User: What surface does this minibinder cover on its target, an ester cyclase from Mycobacteriaceae?

Target: MASTRAELEDLYRRYLNACNDHDIDRMSTFYSGAIRVNDSPMPPGAVAEQFAPIFAAFPDWRWEVRGLAIDGDLISLRFEVGGTHLGTFAGVPGTNRRVSIPEFTIYRVEDQLFADVWDLSDMTSLLAQISH

Starting binder: MITKDTVIEALSKMLADAGAPDSIEEVRKMFLSARDEDDVRRVYQHLRRIAEESGNRKFRYAFGSFGGQIILAQMLIALAGDSDFADLFRRR

Folding the sequences together gives this model.
Amino acid sequence: MASTRAELEDLYRRYLNACNDHDIDRMSTFYSGAIRVNDSPMPPGAVAEQFAPIFAAFPDWRWEVRGLAIDGDLISLRFEVGGTHLGTFAGVPGTNRRVSIPEFTIYRVEDQLFADVWDLSDMTSLLAQISH
Amino acid sequence: MITKDTVIEALSKMLADAGAPDSIEEVRKMFLSARDEDDVRRVYQHLRRIAEESGNRKFRYAFGSFGGQIILAQMLIALAGDSDFADLFRRR
Repeated sequence: MASTRAELEDLYRRYLNACNDHDIDRMSTFYSGAIRVNDSPMPPGAVAEQFAPIFAAFPDWRWEVRGLAIDGDLISLRFEVGGTHLGTFAGVPGTNRRVSIPEFTIYRVEDQLFADVWDLSDMTSLLAQISH
Repeated sequence: MITKDTVIEALSKMLADAGAPDSIEEVRKMFLSARDEDDVRRVYQHLRRIAEESGNRKFRYAFGSFGGQIILAQMLIALAGDSDFADLFRRR
């Protein structure tokens, strides 16, 4: 049975809450066992574990939705993401600087799970903001 | 500080830890020869290829969404010089 727009909005809201709670275990429950990230297969645990260094370095890291579009089984997000640089990230010790960068993500949903995630974050800007 | 030296050190350690130490000199040479973003992307794609052919799952996952984006960003910043690169982003 295909998901309605309202069901996809609810699914994404629950996932975003898990992300903003920094709950890696709960985040992993939203991923299909066959999930692909930027076209590469990854175990759900490995997908979720990618967030651990960000949460450790930025304990207040937060996704703020700036745009959302749903078309069929695709959920498209434009975010502003950021936090306070308190821990070591990419070899740079905490600077107490606040950072903010854009992130764009497209999710393909199958059976109420994310089956594909295409993500682009402005990590060059992030590293530049903490390097000066 | 993100410099060519710190990036080379990090890439060398990653390759050694992944069981691909024979690739270290080639990767170092490619990165030191890189002059622009296209060159850096060729280094990145070469690293991804080494990871895909490796049996080391941790190394393969290093090129996931965030990991890959961070590795690329470090190489680009090291190429441009920290202060010059930061100024370019401020002009956007």

Model: It covers a largely nonpolar patch: target helix residues Phe51, Ile54, Met123 and Leu127, with Phe89 and Val92 in a loop. Polar Gln50 and Asp119 lie alongside. The binder's fifth helix makes most of the contacts. All structures and binding changes here come from computation, not measurement.

User: What does p.Ile70Thr + p.Ile77Val do to the interaction?

Model: It is predicted to tighten it, making this the best design so far. Both fifth-helix side chains shrink. Thr70 keeps target Phe89 but leaves Met123, and Val77 shifts from Leu127 to Thr124. Binder Ser65 and Gly67 gain hydrogen bonds to Asn38 and Gln50, so less bulk may let the helix settle differently.

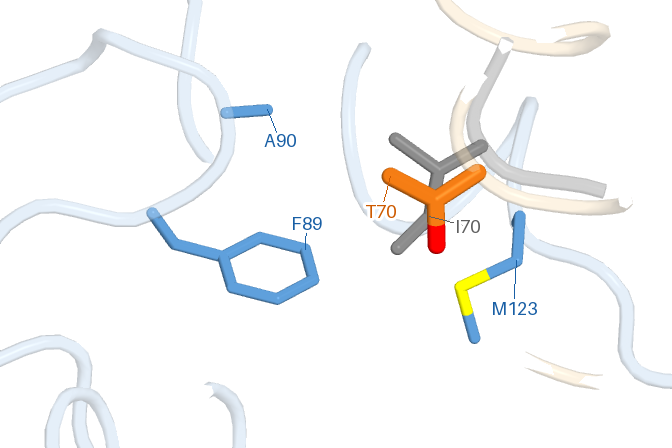
The p.Ile70Thr site beside target Phe89, Ala90 and Met123, with the old side chain gray, the new orange and target residues blue. Dashes in these pictures mark polar contacts in a single prediction; only those that persist from model to model count as bonds in the text.

User: Which way would p.Tyr61Trp + p.Gln69His + p.Ala73Ser move binding?

Model: Sharply downward in the prediction, with no reliable placement of the binder. Tyr61, in the fourth helix, rested against target Met42, Pro43 and Ala46. Gln69 hydrogen-bonded to Asp119 and the Ser121 backbone, and Ala73 met Met123 and Leu127. Any of these could be disrupted.

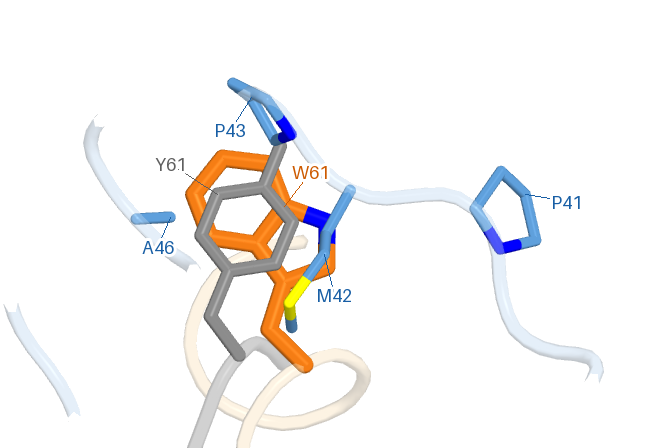
The p.Tyr61Trp site with target Met42, Pro43 and Ala46.

User: Does p.Ile2Val + p.Ser65Asn improve recognition?

Model: No, predicted recognition worsens, and the binding position becomes uncertain. Both are loop residues. Ile2 covered target Val92 and Leu127, which valine may reach less well. Ser65 hydrogen-bonded to Asn38, Asp119 and Gln50, where asparagine may fit awkwardly.

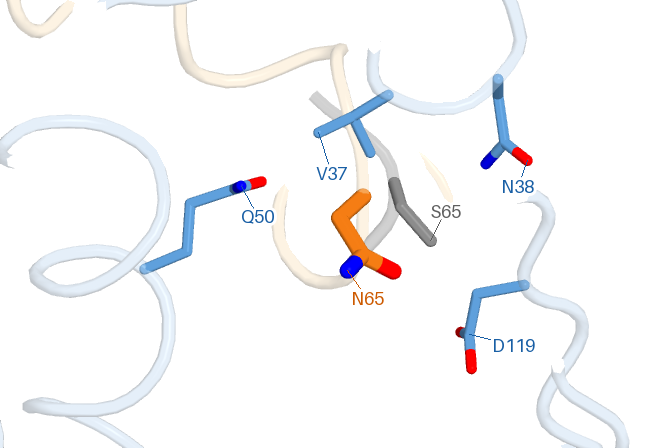
The p.Ser65Asn site among target Asn38, Gln50 and Asp119.

User: Is p.Tyr61Met + p.Phe66Leu an improvement?

Model: No, a predicted regression. Met61 retains target Ala46 but loses Met42 and Pro43, perhaps for want of a broad ring. Leu66, early in the fifth helix, trades Ile54 and Phe89 for Phe51. Binder Gly67 also loses its bond to Gln50.

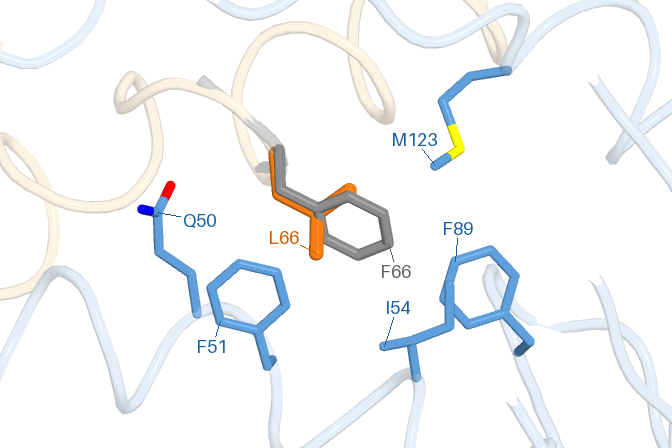
The p.Phe66Leu site facing target Phe51, Ile54, Phe89 and Met123.

User: How would you categorise p.Gly64Thr + p.Gly67Ala?

Model: Affinity-neutral, as modelled, so it is not carried forward. Loop position 64 only grazes the target with either residue, and Ala67 preserves glycine's backbone bond to Gln50. Binder Ser65 gains contact with Val37 but loses its Asn38 bond, possibly an even trade.

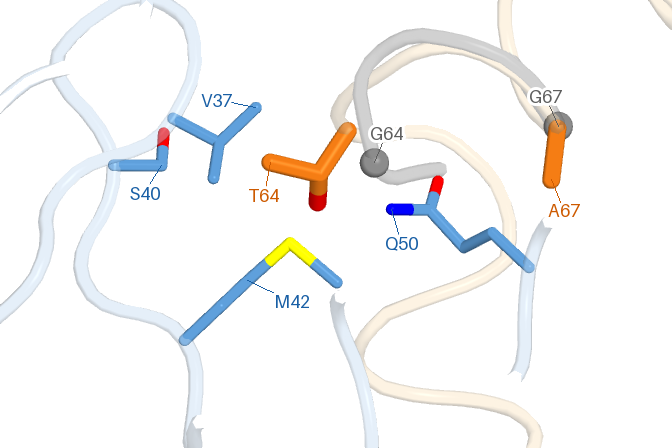
The p.Gly64Thr + p.Gly67Ala sites near target Ser40, Met42 and Gln50.

User: What effect does p.Gly64Glu + p.Phe66Lys + p.Ala73Ile have?

Model: The modelled interaction loosens greatly, leaving no dependable arrangement. Phe66 lay against target Ile54, Phe89 and Met123, a poor environment for lysine's charge. Isoleucine may also crowd Met123 and Leu127, while Gly64 had little contact to lose.

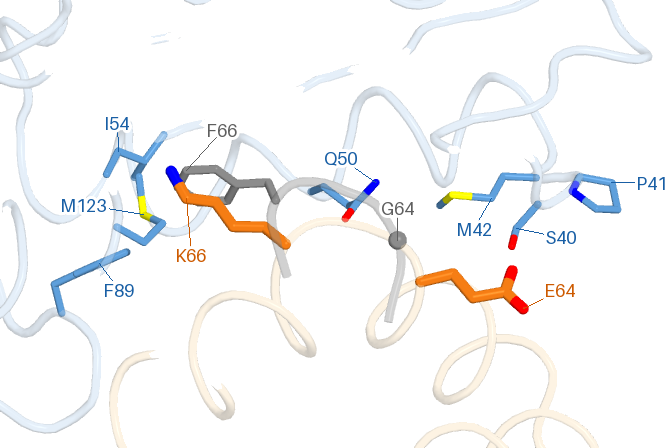
The p.Phe66Lys + p.Gly64Glu sites, overlaid on the earlier pose, near target Met42, Gln50, Ile54 and Met123.

User: In what direction would p.Phe66Tyr + p.Thr70Tyr take binding?

Model: Steeply downward, by prediction, and the binder finds no trustworthy position. Tyr66 would bring a hydroxyl to the nonpolar patch, and Tyr70 a large ring where threonine met target Phe89. These rings, one helical turn apart, may not fit.

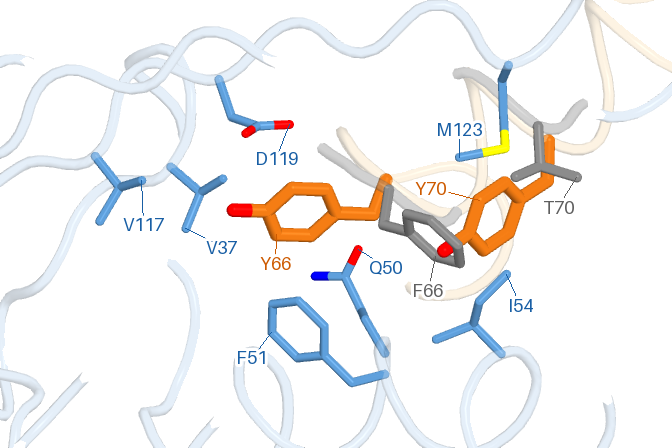
The p.Phe66Tyr + p.Thr70Tyr sites with target Phe51, Ile54 and Met123.

User: Does p.Ala10Glu + p.Ser65Gly confer better recognition?

Model: Yes, predicted recognition improves, and this becomes the best design so far. Position 10, in the first helix, has no persistent target contact either way. Gly65 gives up serine's hydrogen bonds, but binder Arg48 now bonds to Ser40 and Phe66 reaches Phe51. Glycine's flexibility may help its neighbours settle, though the mutations are not separated.

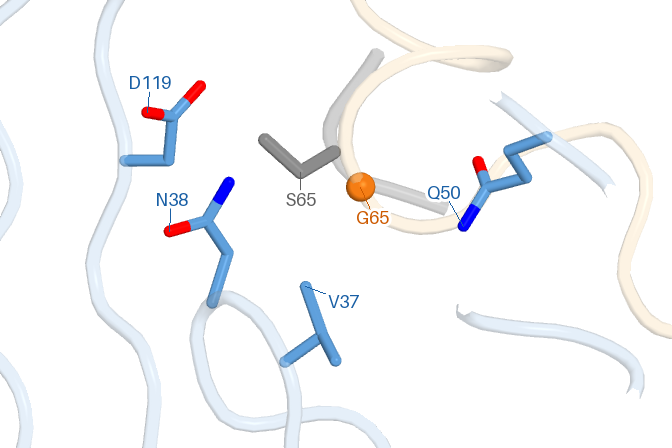
The p.Ser65Gly site beside target Val37, Asn38, Gln50 and Asp119.

User: Does p.Ile2Val + p.Arg48Gln + p.Gln69Met represent an improvement?

Model: No, a large predicted regression. Met69 still lies along target Asp119, Leu120 and Ser121, but cannot reproduce the hydrogen bonds of glutamine's amide. Val2 loses Leu127 and only brushes Val92. Gln48, in the third helix, drops the Ser40 bond. Each loss could contribute.

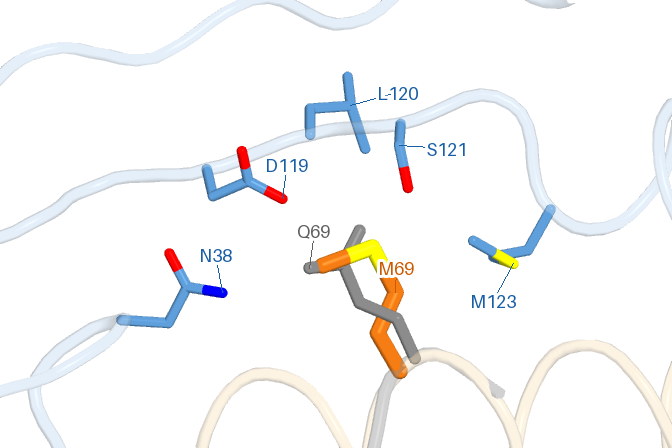
The p.Gln69Met site along target Asp119, Leu120 and Ser121.

User: Does p.Phe66Gln + p.Gln69Thr enhance affinity, reduce it or neither?

Model: It strongly reduces predicted affinity, and the complex is left unresolved. Gln66 offers a polar amide to target Phe51, Ile54 and Met123. Threonine is probably too short for Gln69's bonds to Asp119 and Ser121.

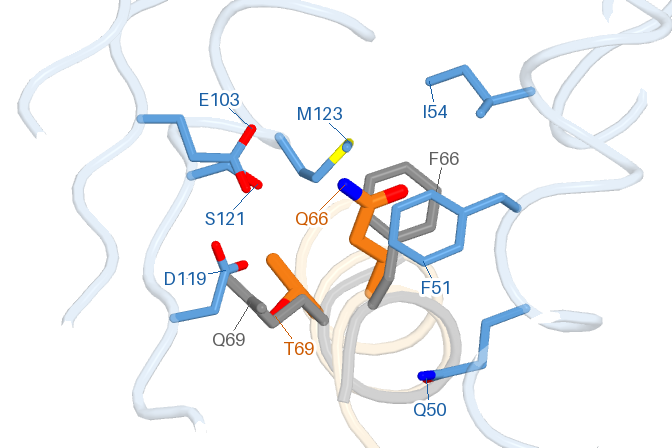
The p.Phe66Gln + p.Gln69Thr sites with target Phe51, Ile54, Asp119 and Ser121.

User: What happens to the interaction with p.Tyr61Phe + p.Phe66Leu + p.Ala73Phe?

Model: It is expected to loosen considerably, with no credible docking. Position 61 loses only a hydroxyl and 66 stays hydrophobic. Phe73 is the most drastic change, and may overfill the space alanine occupied against target Met123, Thr124 and Leu127.

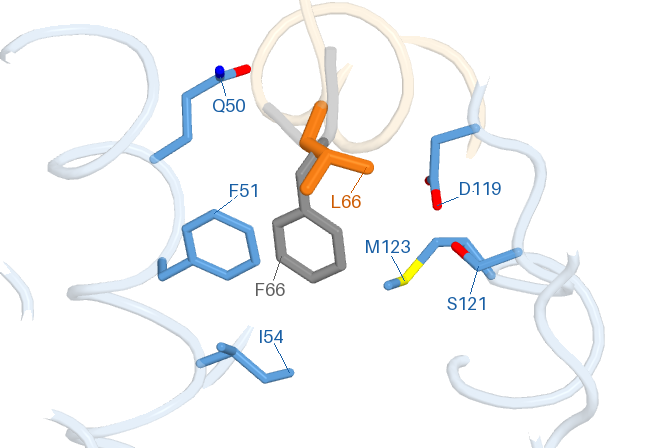
The p.Phe66Leu site near target Phe51, Ile54 and Met123.

User: Where would p.Arg57Pro + p.Gly65Lys + p.Gly67Pro move binding?

Model: Far downward, as computed. Pro57, in the fourth helix, loses target Pro43. Lys65 gains Val37, Asp119 and a backbone bond to Gln50, but positions 66 and 67 both lose theirs to Gln50. Proline lacks a backbone NH, so Pro67 plausibly disrupts this anchoring at the helix start.

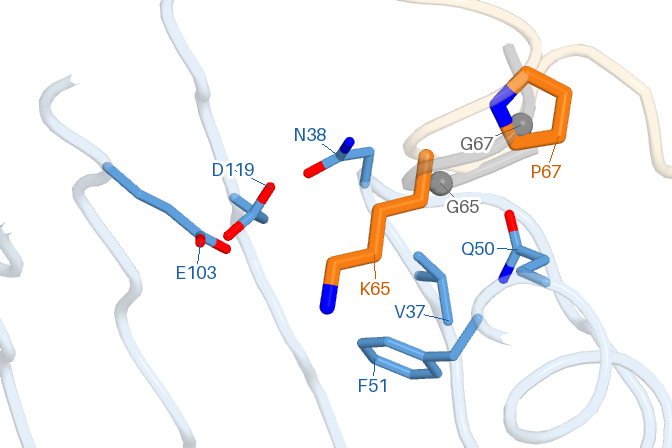
The p.Gly65Lys + p.Gly67Pro sites beside target Val37, Gln50 and Asp119.

User: Is the target better recognised with p.Ile2Ser + p.Tyr61Met + p.Gly67Leu?

Model: No, modelled recognition is much worse, and placement is unreliable. Serine removes the hydrophobic cover over target Val92 and Leu127, methionine replaces the ring against Pro43, and leucine may crowd Gln50.

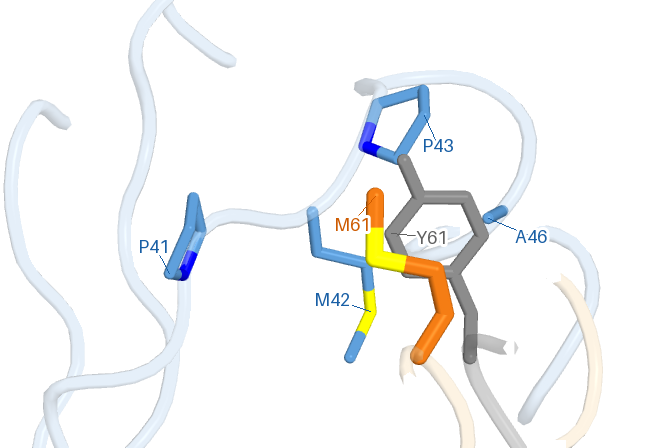
The p.Tyr61Met site with target Met42, Pro43 and Ala46.

User: Would p.Ile2Leu + p.Phe66Val + p.Ala73Gly be an improvement?

Model: Yes, a predicted improvement, and now the best design so far. Leu2 keeps target Val92 and Leu127 and adds Ser131. Val66 retains Phe51, Ile54, Met123 and the Gln50 backbone bond, so no ring is required. Gly73 makes only faint contact, and binder Arg48 loses Ser40, yet Gln69 gains Met123 and Val77 gains Ala128. Smaller residues may let the helix sit closer.

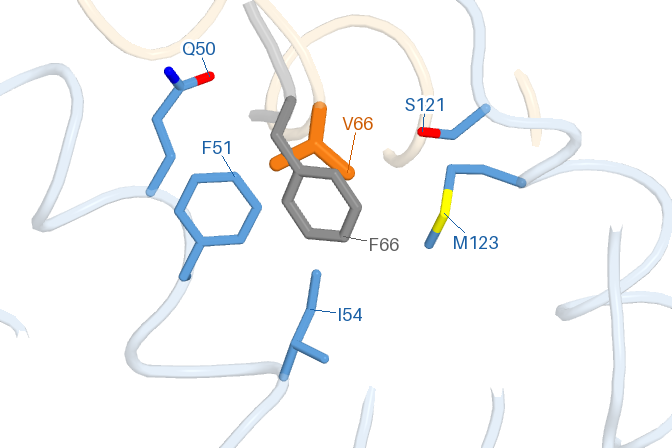
The p.Phe66Val site facing target Gln50, Phe51, Ile54 and Met123.

User: Which category fits p.Leu2Glu + p.Leu76Asp + p.Val77Ile?

Model: Strongly affinity-reducing, in the prediction. Glu2 abandons target Val92, Leu127 and Ser131, and Asp76 scarcely reaches Thr124, which leucine covered. Ile77 trades Ala128 for Thr124, while binder Gln74 loses Ala90 and Leu127. Charges probably suit this nonpolar stretch poorly.

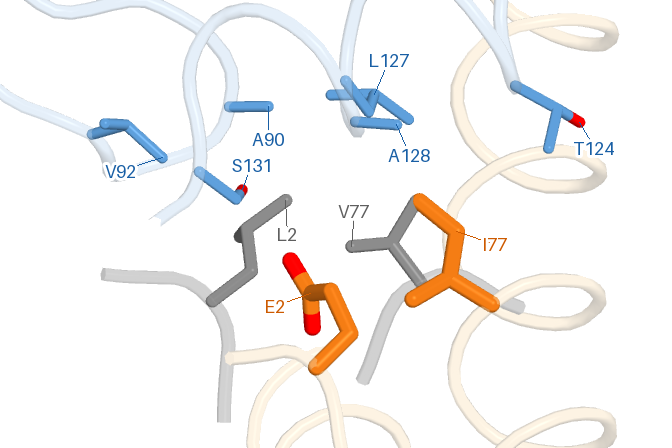
The p.Val77Ile + p.Leu2Glu sites near target Val92, Thr124, Leu127 and Ala128.

User: What does p.Gly67Ala + p.Gly81Asn do to the interaction?

Model: It is predicted to tighten it, and both mutations are kept. Ala67 preserves the backbone bond to target Gln50 and adds nonpolar contact there. Asn81, further along the fifth helix, hydrogen-bonds to Ser131, where glycine made no lasting contact. Ala67 also appeared in a neutral pair, so Asn81 may matter more, though the backgrounds differ.

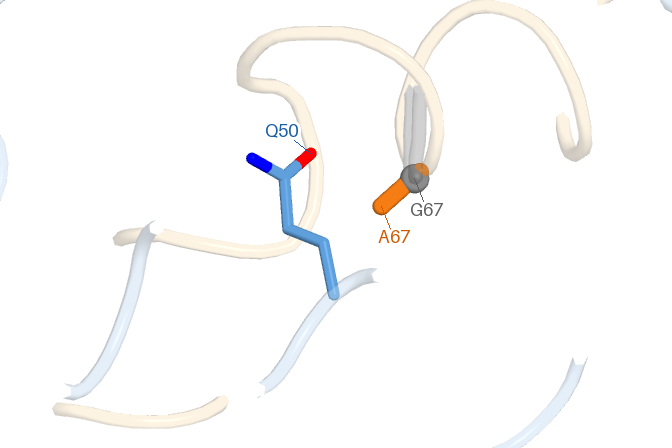
The p.Gly67Ala site beside target Gln50.

User: Which design is best overall?

Model: That one. Its modelled interface is confident and far better than the starting design's. Here Glu10 also touches target Ala90 and Gly91.

Final binder: MLTKDTVIEELSKMLADAGAPDSIEEVRKMFLSARDEDDVRRVYQHLRRIAEESGNRKFRYAFGGVAGQTILGQMLVALANDSDFADLFRRR

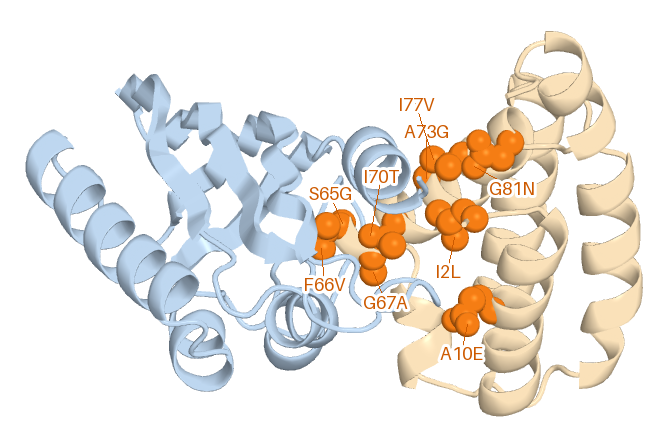
The final complex, target pale blue and binder pale orange, with side chains that differ from the start as orange spheres.

User: What does this target want from a binder?

Model: Mutations came in groups, so individual preferences are inferences. The predictions favor hydrophobic residues at binder position 2, leucine against target Val92 and Leu127, and at 66, valine against Phe51, Ile54 and Met123. They favor keeping Tyr61 over Met42 and Pro43, and Gln69 for hydrogen bonds to Asp119 and Ser121.

Compact residues suit the rest: Gly65, Ala67, Thr70, Gly73 and Val77, with the backbone at 66 and 67 bonding to Gln50. Asn81 supplies a polar partner for Ser131.

The predictions argue against polar or charged side chains at 2 and 66, aspartate at 76, proline or leucine at 67, and bulky residues at 70 and 73.